Interviewer: Our target is a nucleotidyltransferase domain-containing protein from Euryarchaeota, and the binder is a 63-residue minibinder.

The target sequence is: MRAKVLEKEEVLQKIGEVLSGFEEIDIGYVFGSFLKGEFEDIDVALLVSKSPSPYESMKFAMKVGREVERTLKYSFEIDVKILNSSPTYFQYEVIKNGKVVFCKDETKRIRYEAKVLSNYLDYKDTLDWIDKKLLARV

The starting binder is: SAAERREEIKGALAAVERYIAVMERDLRLIGPDYPNAKKMRRDVEKRLARLERQRTALRKKLQ

The two are predicted to dock like this:
């Protein structure tokens, strides 16, 4: 494998440019160890405009991953996940710890992230309230 | 009032059941291809266990 040393921000910019060429993609994130300065694998997460079947999600993820790999001259292994069909826990981890590299519509991104945060974070406060206010009596 | 208390319990039960559905979906979706899948599964299972205990207790209060 021929390795090419690229700056982290240049890599993120190139990924965003690739993602912008796919009409199906509303938001693209990079997350995981690459953000911490590790350069062997890059994790990409995508919100797409229409929720695909599990099979179509896999095919699309592979298609996008191959195009990103090609653009980066095969210097990294690219792993792509489709957020629409991912666990809520994973979606929260991506929006909390990831970096947005492509966004078609900022309003849509704000709404999406608010929905994920509401579903993930409001859960704990709600359950704590239930325990303390409704179930604490013996 | 007792009527207000009962409506609160019904609302809480509905919320708990919705969260259970979300956690059960997450467990079906978590596979080896997700980073930290083992930890993710453990965390979801822990949340589900808490929710199931609350559902049981809330249902008992409505009986």
């Amino acid at each position: 494998m021929r390795a090419k040393v690229l700056e982290k921000e240049e890599v993120l910019q190139k990924i965003g440019e690739v993602l912008s060429g796919f009409e199906e993609i509303d938001i693209g994130y990079v997350f995981g160890s690459f953000l911490k300065g590790e350069f062997e694998d890059i994790d990409v997460a995508l919100l797409v405009s229409k929720s695909p079947s599990p099979y179509e999600s896999m095919k699309f993820a592979m298609k996008v991953g191959r195009e990103v790999e090609r653009t980066l001259k095969y210097s990294f292994e690219i792993d792509v996940k489709i957020l629409n069909s991912s666990p809520t826990y994973f979606q929260y981890e991506v929006i909390k710890n990831g970096k947005v590299v492509f966004c078609k519509d900022e309003t849509k991104r704000i709404r999406y992230e608010a929905k994920v945060l509401s579903n993930y974070l409001d859960y704990k406060d709600t359950l704590d309230w239930i325990d303390k206010k409704l179930l604490a009596r013996v | 009032s007792a009527a207000e208390r009962r409506e609160e319990i019904k609302g809480a039960l509905a919320a708990v059941e919705r969260y259970i559905a979300v956690m059960e979906r997450d467990l079906r979706l978590i596979g080896p291809d997700y980073p930290n899948a083992k930890k993710m599964r453990r965390d979801v299972e822990k949340r589900l266990a808490r929710l199931e205990r609350q559902r049981t207790a809330l249902r008992k209060k409505l009986q």

What does the site look like?

Designer: It has two patches. The binder's two helices lie against a helical stretch of the target bearing Tyr123, Leu127, Ile130, Leu134 and Leu135. The binder's connecting loop and nearby helix ends meet target Lys81 and Ser86 through Phe90. All the structures and shifts in binding here come from computation, not measurement.

Interviewer: The starting design is our first incumbent, the best so far. True or false: Y19K+R25E makes it a weaker binder.

Designer: True, it is predicted to be weaker. Binder Tyr19 rests against target Tyr123 and Thr126, whereas lysine keeps Tyr123, loses Thr126 and hydrogen-bonds to the Ser118 backbone. Binder Glu25 loses the arginine's hydrogen bond to the target's Ser86 backbone. Either change could be responsible.

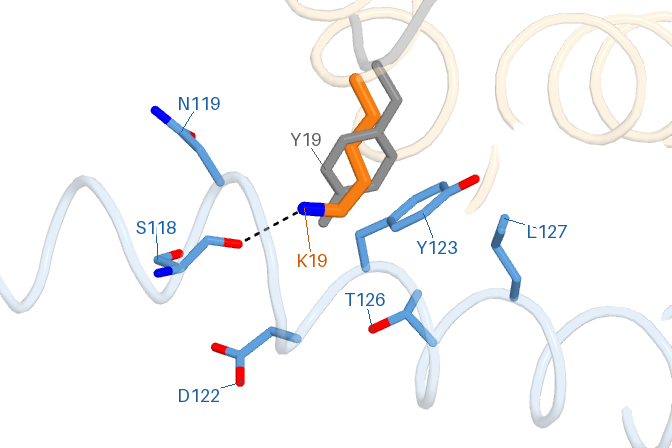
Y19K is shown near target Ser118, Tyr123 and Thr126, with the old side chain gray, the new one orange and target residues blue. In every panel, a dashed line is a polar contact in that particular model; the description keeps to bonds found in a majority of the models.

Interviewer: Assess whether L29F+K61D damages binding.

Designer: It does; predicted binding suffers. Binder residue 29 meets target Pro87 either way, but Asp61 only grazes target Leu134 and Leu135, where lysine lay against Leu135. A short, charged side chain may be a poor neighbor for those leucines.

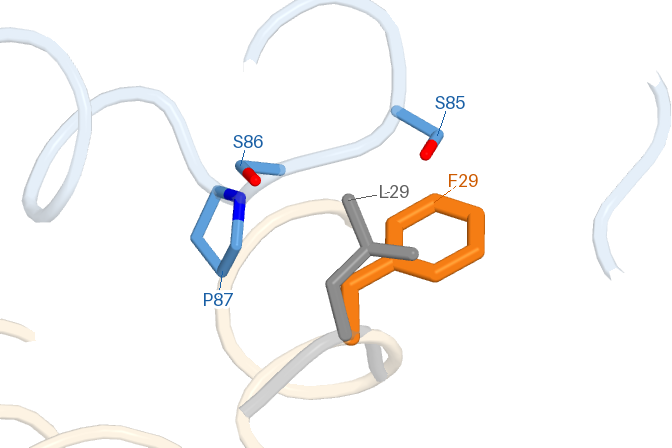
L29F is shown beside target Ser85, Ser86 and Pro87.

Interviewer: Does Y34N+R47L impair binding?

Designer: Yes, severely in the prediction, and the binder has no reliable placement. In the incumbent, Tyr34 touches target Lys81, Ser86, Pro87 and Phe90 and hydrogen-bonds to Ser86, while binder Arg47 hydrogen-bonds to target Tyr120. Asparagine lacks the broad ring and leucine the polar tip, so both losses may matter.

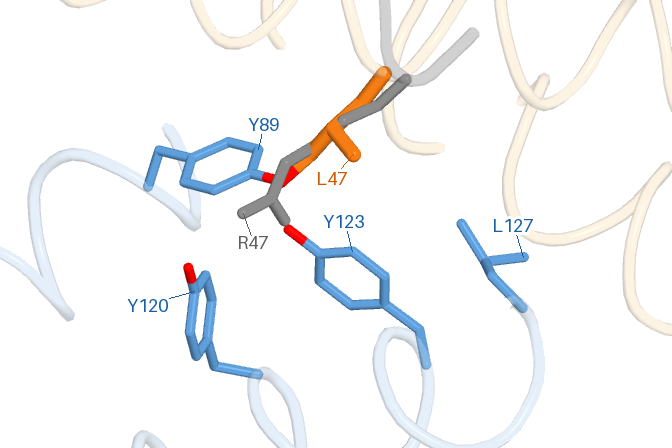
R47L is shown with target Tyr89, Tyr120, Tyr123 and Leu127.

Interviewer: Is Y19F+D26F+R50L an upgrade over the incumbent?

Designer: No, it's a large predicted downgrade, with no trustworthy pose. Binder Asp26 normally accepts hydrogen bonds from the backbone of target Thr88 and Tyr89, and binder Arg50 forms salt bridges with target Asp128 and Asp131. Their hydrocarbon replacements can do neither, though the trial isolates no single change.

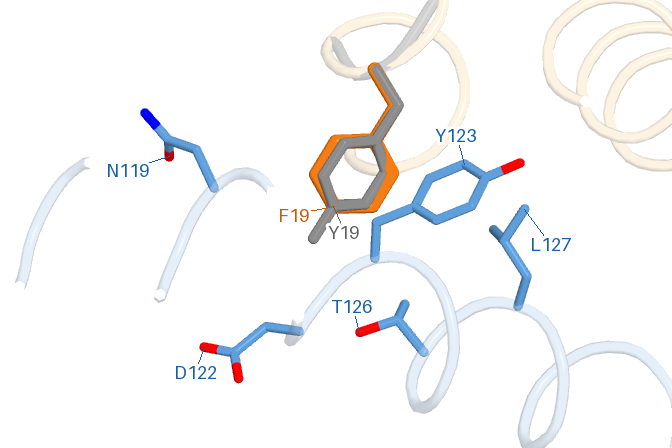
Y19F is laid onto the earlier pose, near target Tyr123, Thr126 and Leu127.

Interviewer: What happens to affinity with L29F+D33N+K61L?

Designer: Predicted affinity holds steady, so the incumbent stays. Binder Phe29 spreads from target Pro87 onto Ser85 and Ser86, while binder Asn33 and Leu61 make only faint contact with target Lys81 and Leu135, respectively. Gains and losses may cancel.

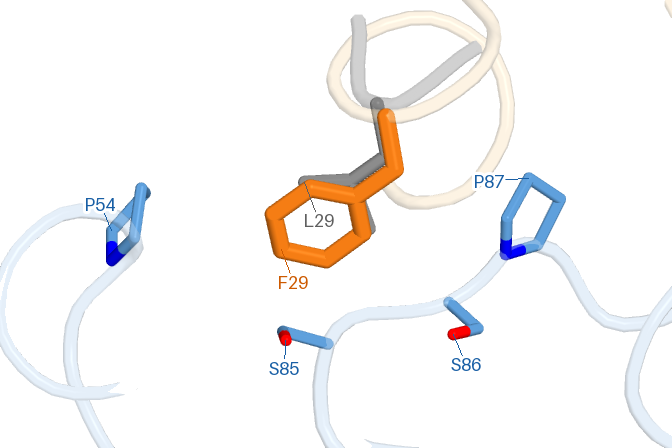
L29F is shown with target Pro54, Ser85, Ser86 and Pro87.

Interviewer: True or false: R5F+M40Q+A57G weakens the binder.

Designer: False, it is predicted to bind more strongly and becomes the incumbent. Binder Phe5 trades arginine's hydrogen bonds to the target backbone for packing against Leu134, a plausible hydrophobic match. Binder Gln40 keeps target Tyr89 but gives up Pro87 and Phe90, and binder Gly57 hardly reaches target Leu135. The binder's Ile30 and Pro35 also gain contacts with target Tyr89. Binder Arg47 loses its bond to target Tyr120, so that bond looks dispensable.

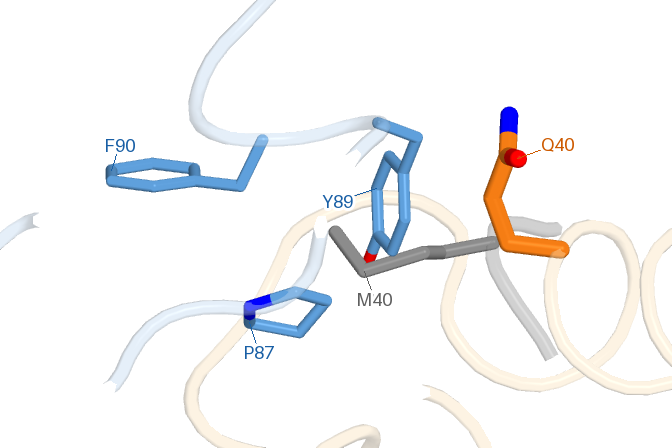
M40Q is shown beside target Pro87, Tyr89 and Phe90.

Interviewer: Assess whether Y19F+G57A damages binding.

Designer: It doesn't; modelled binding improves, and both changes carry forward. In the first helix, Phe19 keeps the tyrosine's contacts with target Tyr123, Thr126 and Leu127 and adds Asn119, suggesting the hydroxyl is unnecessary. In the second, restoring Ala57 puts a methyl group back against target Leu135. Binder Met23 also picks up target Tyr123. The credit can't be divided between the changes.

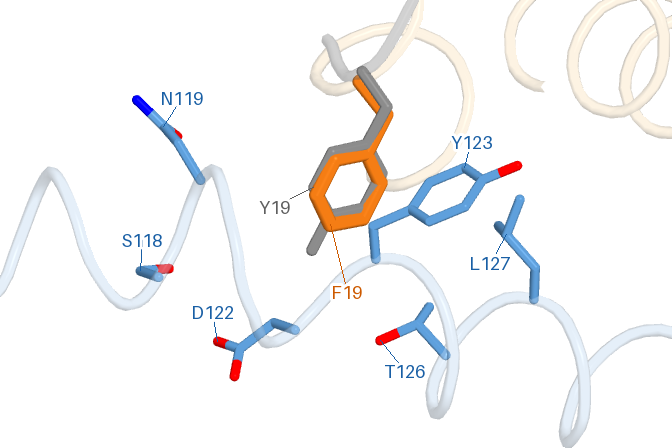
Y19F is shown among target Asn119, Tyr123, Thr126 and Leu127.

Interviewer: Does Y34N+R47L impair binding in this newer incumbent?

Designer: Yes, predicted binding is again badly impaired, without a dependable pose. Binder Arg47 now only leans on target Tyr123, while binder Tyr34 retains its network around target Pro87. That points toward the lost ring, without proving it.

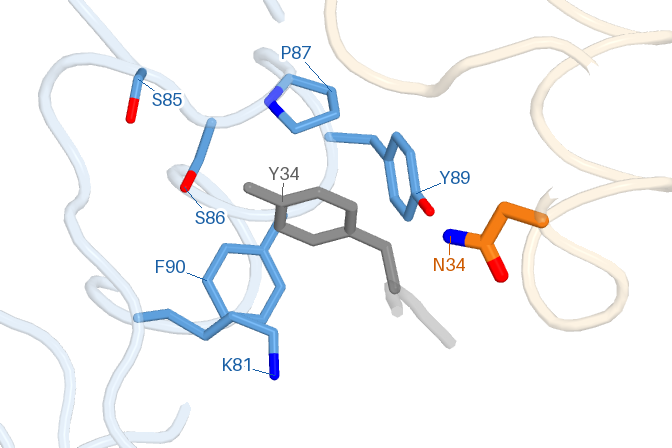
Y34N is laid onto the earlier pose, beside target Lys81, Ser86, Pro87 and Phe90.

Interviewer: Is Q40N+Q54Y an upgrade?

Designer: Yes, it's a predicted upgrade and the new incumbent. Binder Asn40 touches target Tyr89 as glutamine did. In the second helix, Tyr54 gives up glutamine's hydrogen bonds but lies across target Leu127, Ile130, Asp131 and Leu135, and a ring may suit that largely hydrophobic surface better. Meanwhile binder Arg47 gains a hydrogen bond to the target's Tyr120 backbone, and binder Arg50 loses its bonds to target Leu127 and Asp131. Neither change is tested alone.

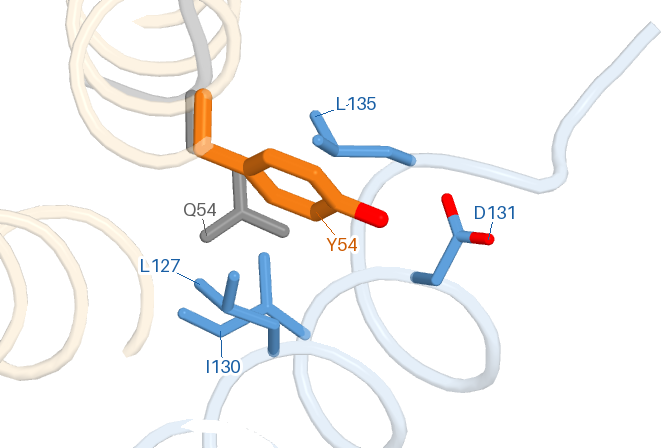
Q54Y is shown against target Leu127, Ile130, Asp131 and Leu135.

Interviewer: What happens to affinity when M23L+R50Y is introduced?

Designer: Computed affinity falls sharply. Binder Leu23 loses methionine's contact with target Tyr123, and binder Tyr50 only skims target Tyr123 and Leu127, where arginine rested on Leu127. The flexible originals may reach surfaces that branched or rigid replacements cannot.

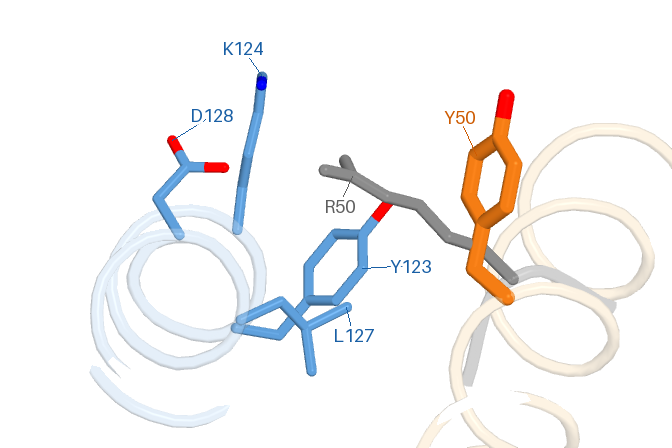
R50Y is shown near target Tyr123, Lys124, Leu127 and Asp128.

Interviewer: True or false: D26H+L29Y+P35W makes a weaker binder.

Designer: True, much weaker by prediction, and the binder shifts position. Its His26 bonds to the target's Ser85 backbone in place of aspartate's bonds to Thr88. Binder Tyr29 moves from target Pro87 toward Pro52 through Ser57, and binder Trp35 meets target Asp41 and Asp79 instead of Phe90. The new contacts apparently don't repay the loss of the original fit.

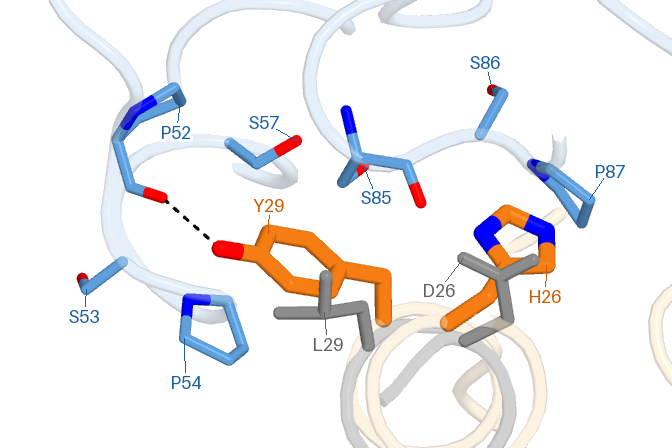
L29Y and D26H are shown near target Pro52, Pro54, Ser85 and Pro87, with the old binder laid onto the new pose.

Interviewer: Assess whether F19W+A37N+R47Y damages binding.

Designer: It does; predicted binding suffers greatly, and the new contacts can't be placed with confidence. Binder Phe19 and Arg47 both touch target Tyr123 in the incumbent, whereas binder Ala37 just brushes target Tyr89. Two bulkier rings might crowd Tyr123.

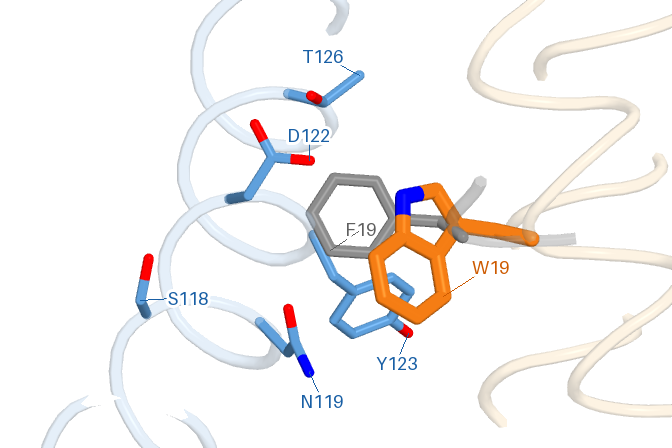
F19W is shown beside target Asp122, Tyr123 and Thr126.

Interviewer: Does L29K+R47L+Y54Q impair binding?

Designer: Yes, heavily in the model, leaving no credible pose. The binder loses its Tyr54 ring over target Ile130 and Leu135, loses the Arg47 bond to target Tyr120, and gains a charge where its Leu29 covered target Pro87. Any of these could contribute.

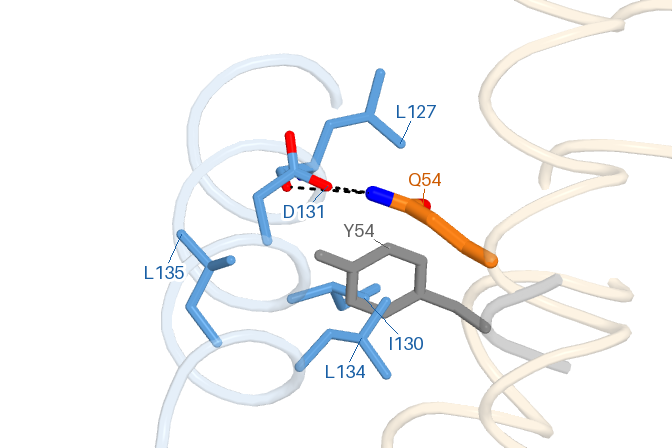
Y54Q is shown with target Leu127, Ile130, Asp131 and Leu135.

Interviewer: Is E8L+A37V an upgrade over the incumbent?

Designer: No, it's a steep predicted downgrade. Binder Leu8 settles against target Leu134, which glutamate scarcely reached, and binder Val37 loses alanine's marginal contact with target Tyr89. These contacts don't explain so large a drop.

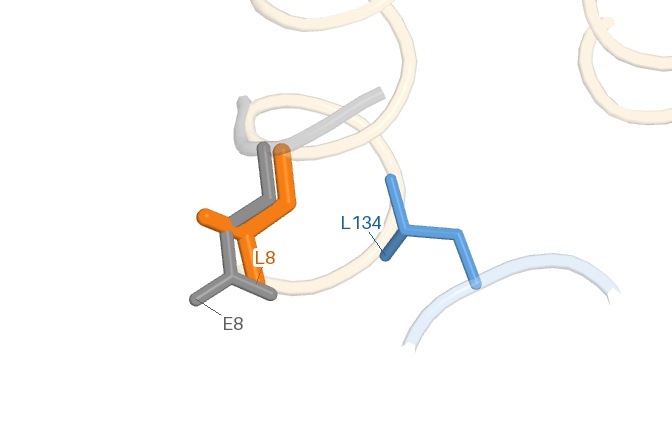
E8L is shown beside target Leu134.

Interviewer: What happens to affinity with Y34V+R50Q?

Designer: Expected affinity falls a long way, and the pose is uncertain. Valine in the binder's loop is probably too small to span target Lys81, Pro87 and Phe90, and it has no hydroxyl for Ser86. Shortening binder Arg50 may also cost its contact with target Leu127.

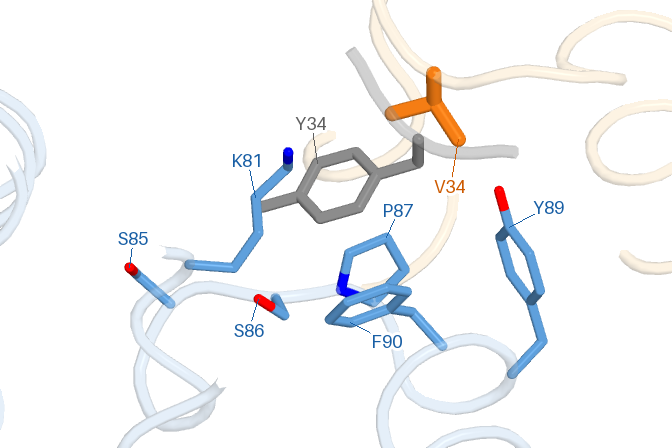
Y34V is laid onto the earlier pose, near target Lys81, Ser86, Pro87 and Phe90.

Interviewer: True or false: D26A+Y54F weakens the binder.

Designer: True, it is predicted to be far weaker, with no reliable placement. Binder position 54 keeps its ring and loses only a hydroxyl, while Ala26 loses the carboxylate that bonds to the backbone and side chain of target Thr88. The aspartate seems the likelier cause.

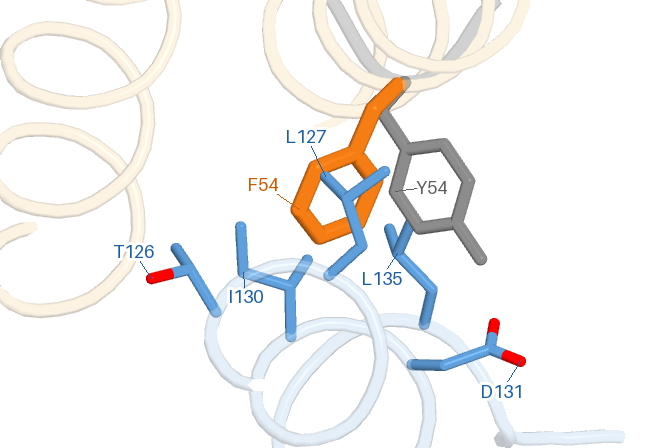
Y54F is laid onto the earlier pose, against target Leu127, Ile130, Asp131 and Leu135.

Interviewer: Assess whether F5I+M23N+I30Y damages binding.

Designer: It does; modelled binding suffers badly. Binder Ile5 loses the ring's packing against target Leu134 and only grazes Arg137, and binder Asn23 falls nearly out of reach of target Tyr123. In the binder's loop, Tyr30 keeps target Pro87 and bonds to the Phe90 backbone but loses Tyr89. Thinner packing in several places probably outweighs the new bond.

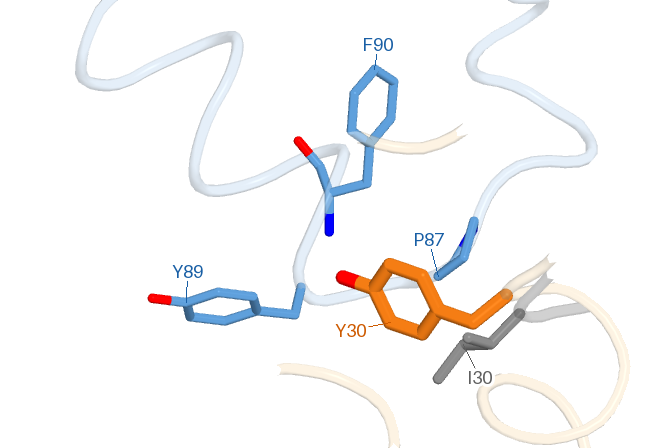
I30Y is shown with target Pro87, Tyr89 and Phe90.

Interviewer: Does D26E+L58T impair binding?

Designer: Yes, predicted binding is greatly impaired, and no convincing pose emerges. Glutamate keeps the charge of binder Asp26, but its extra length may spoil the hydrogen bonds to target Thr88. Threonine also offers less hydrophobic surface where binder Leu58 meets target Ile130 and Leu135.

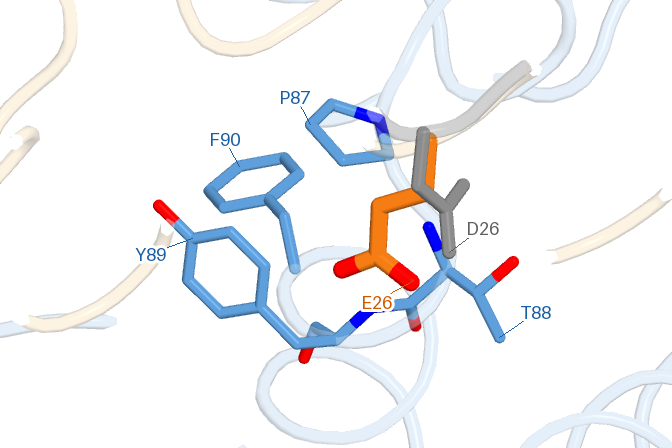
D26E is laid onto the earlier pose, beside target Pro87, Thr88 and Tyr89.

Interviewer: Is F5L+N36D an upgrade?

Designer: No, it's a sideways move in predicted binding, and the incumbent stays. Binder Leu5 only brushes target Leu134, where phenylalanine engaged Leu134 and Arg137. Binder residue 36 hardly touches target Tyr89 either way. The ring at position 5 therefore seems not to be essential.

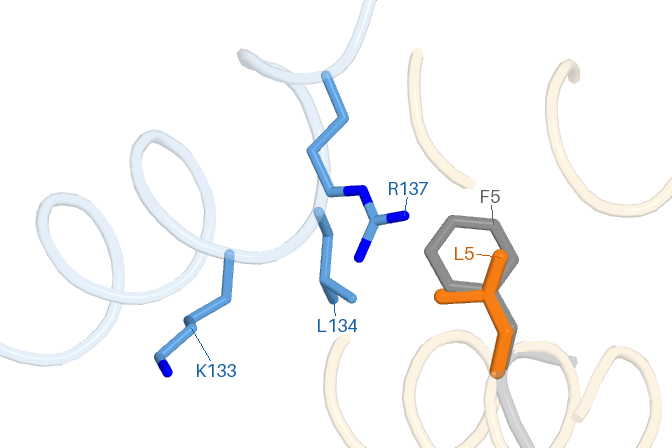
F5L is shown near target Lys133, Leu134 and Arg137.

Interviewer: Which design comes out best overall?

Designer: The incumbent established by Q40N+Q54Y. It differs from the start by R5F+Y19F+M40N+Q54Y and is predicted to bind far better, with a confidently modelled interface.

Its sequence is: SAAEFREEIKGALAAVERFIAVMERDLRLIGPDYPNAKKNRRDVEKRLARLERYRTALRKKLQ

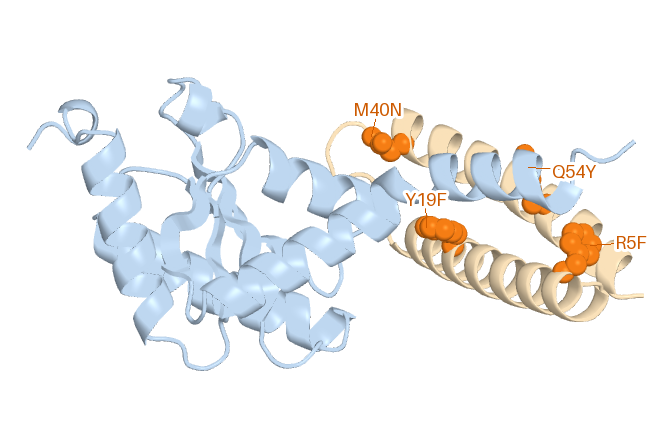
The final complex is shown with the target pale blue, the binder pale orange and the side chains that differ from the start as orange spheres.

Interviewer: So what does this target want from a binder?

Designer: The changes come in groups, so individual preferences are inferences. Around target Pro87, the predictions favor a short hydrogen-bond acceptor at binder position 26, aspartate, and a tyrosine at 34, supported by the binder's Leu29, Ile30 and Pro35. A polar amide is accommodated at 40.

Along the target's helical stretch, they favor binder Phe19 and Met23 against target Tyr123, and binder Tyr54, Ala57 and Leu58 over the hydrophobic surface from target Leu127 to Leu135. Binder position 5 can take phenylalanine or leucine. The long arginines at 47 and 50 look worth keeping, even though their hydrogen bonds come and go.

The predictions argue against replacing binder Asp26 or Tyr34, shortening Met23, or adding bulk at several neighboring positions at once. They favor better packing within the existing pose over new contacts that displace it.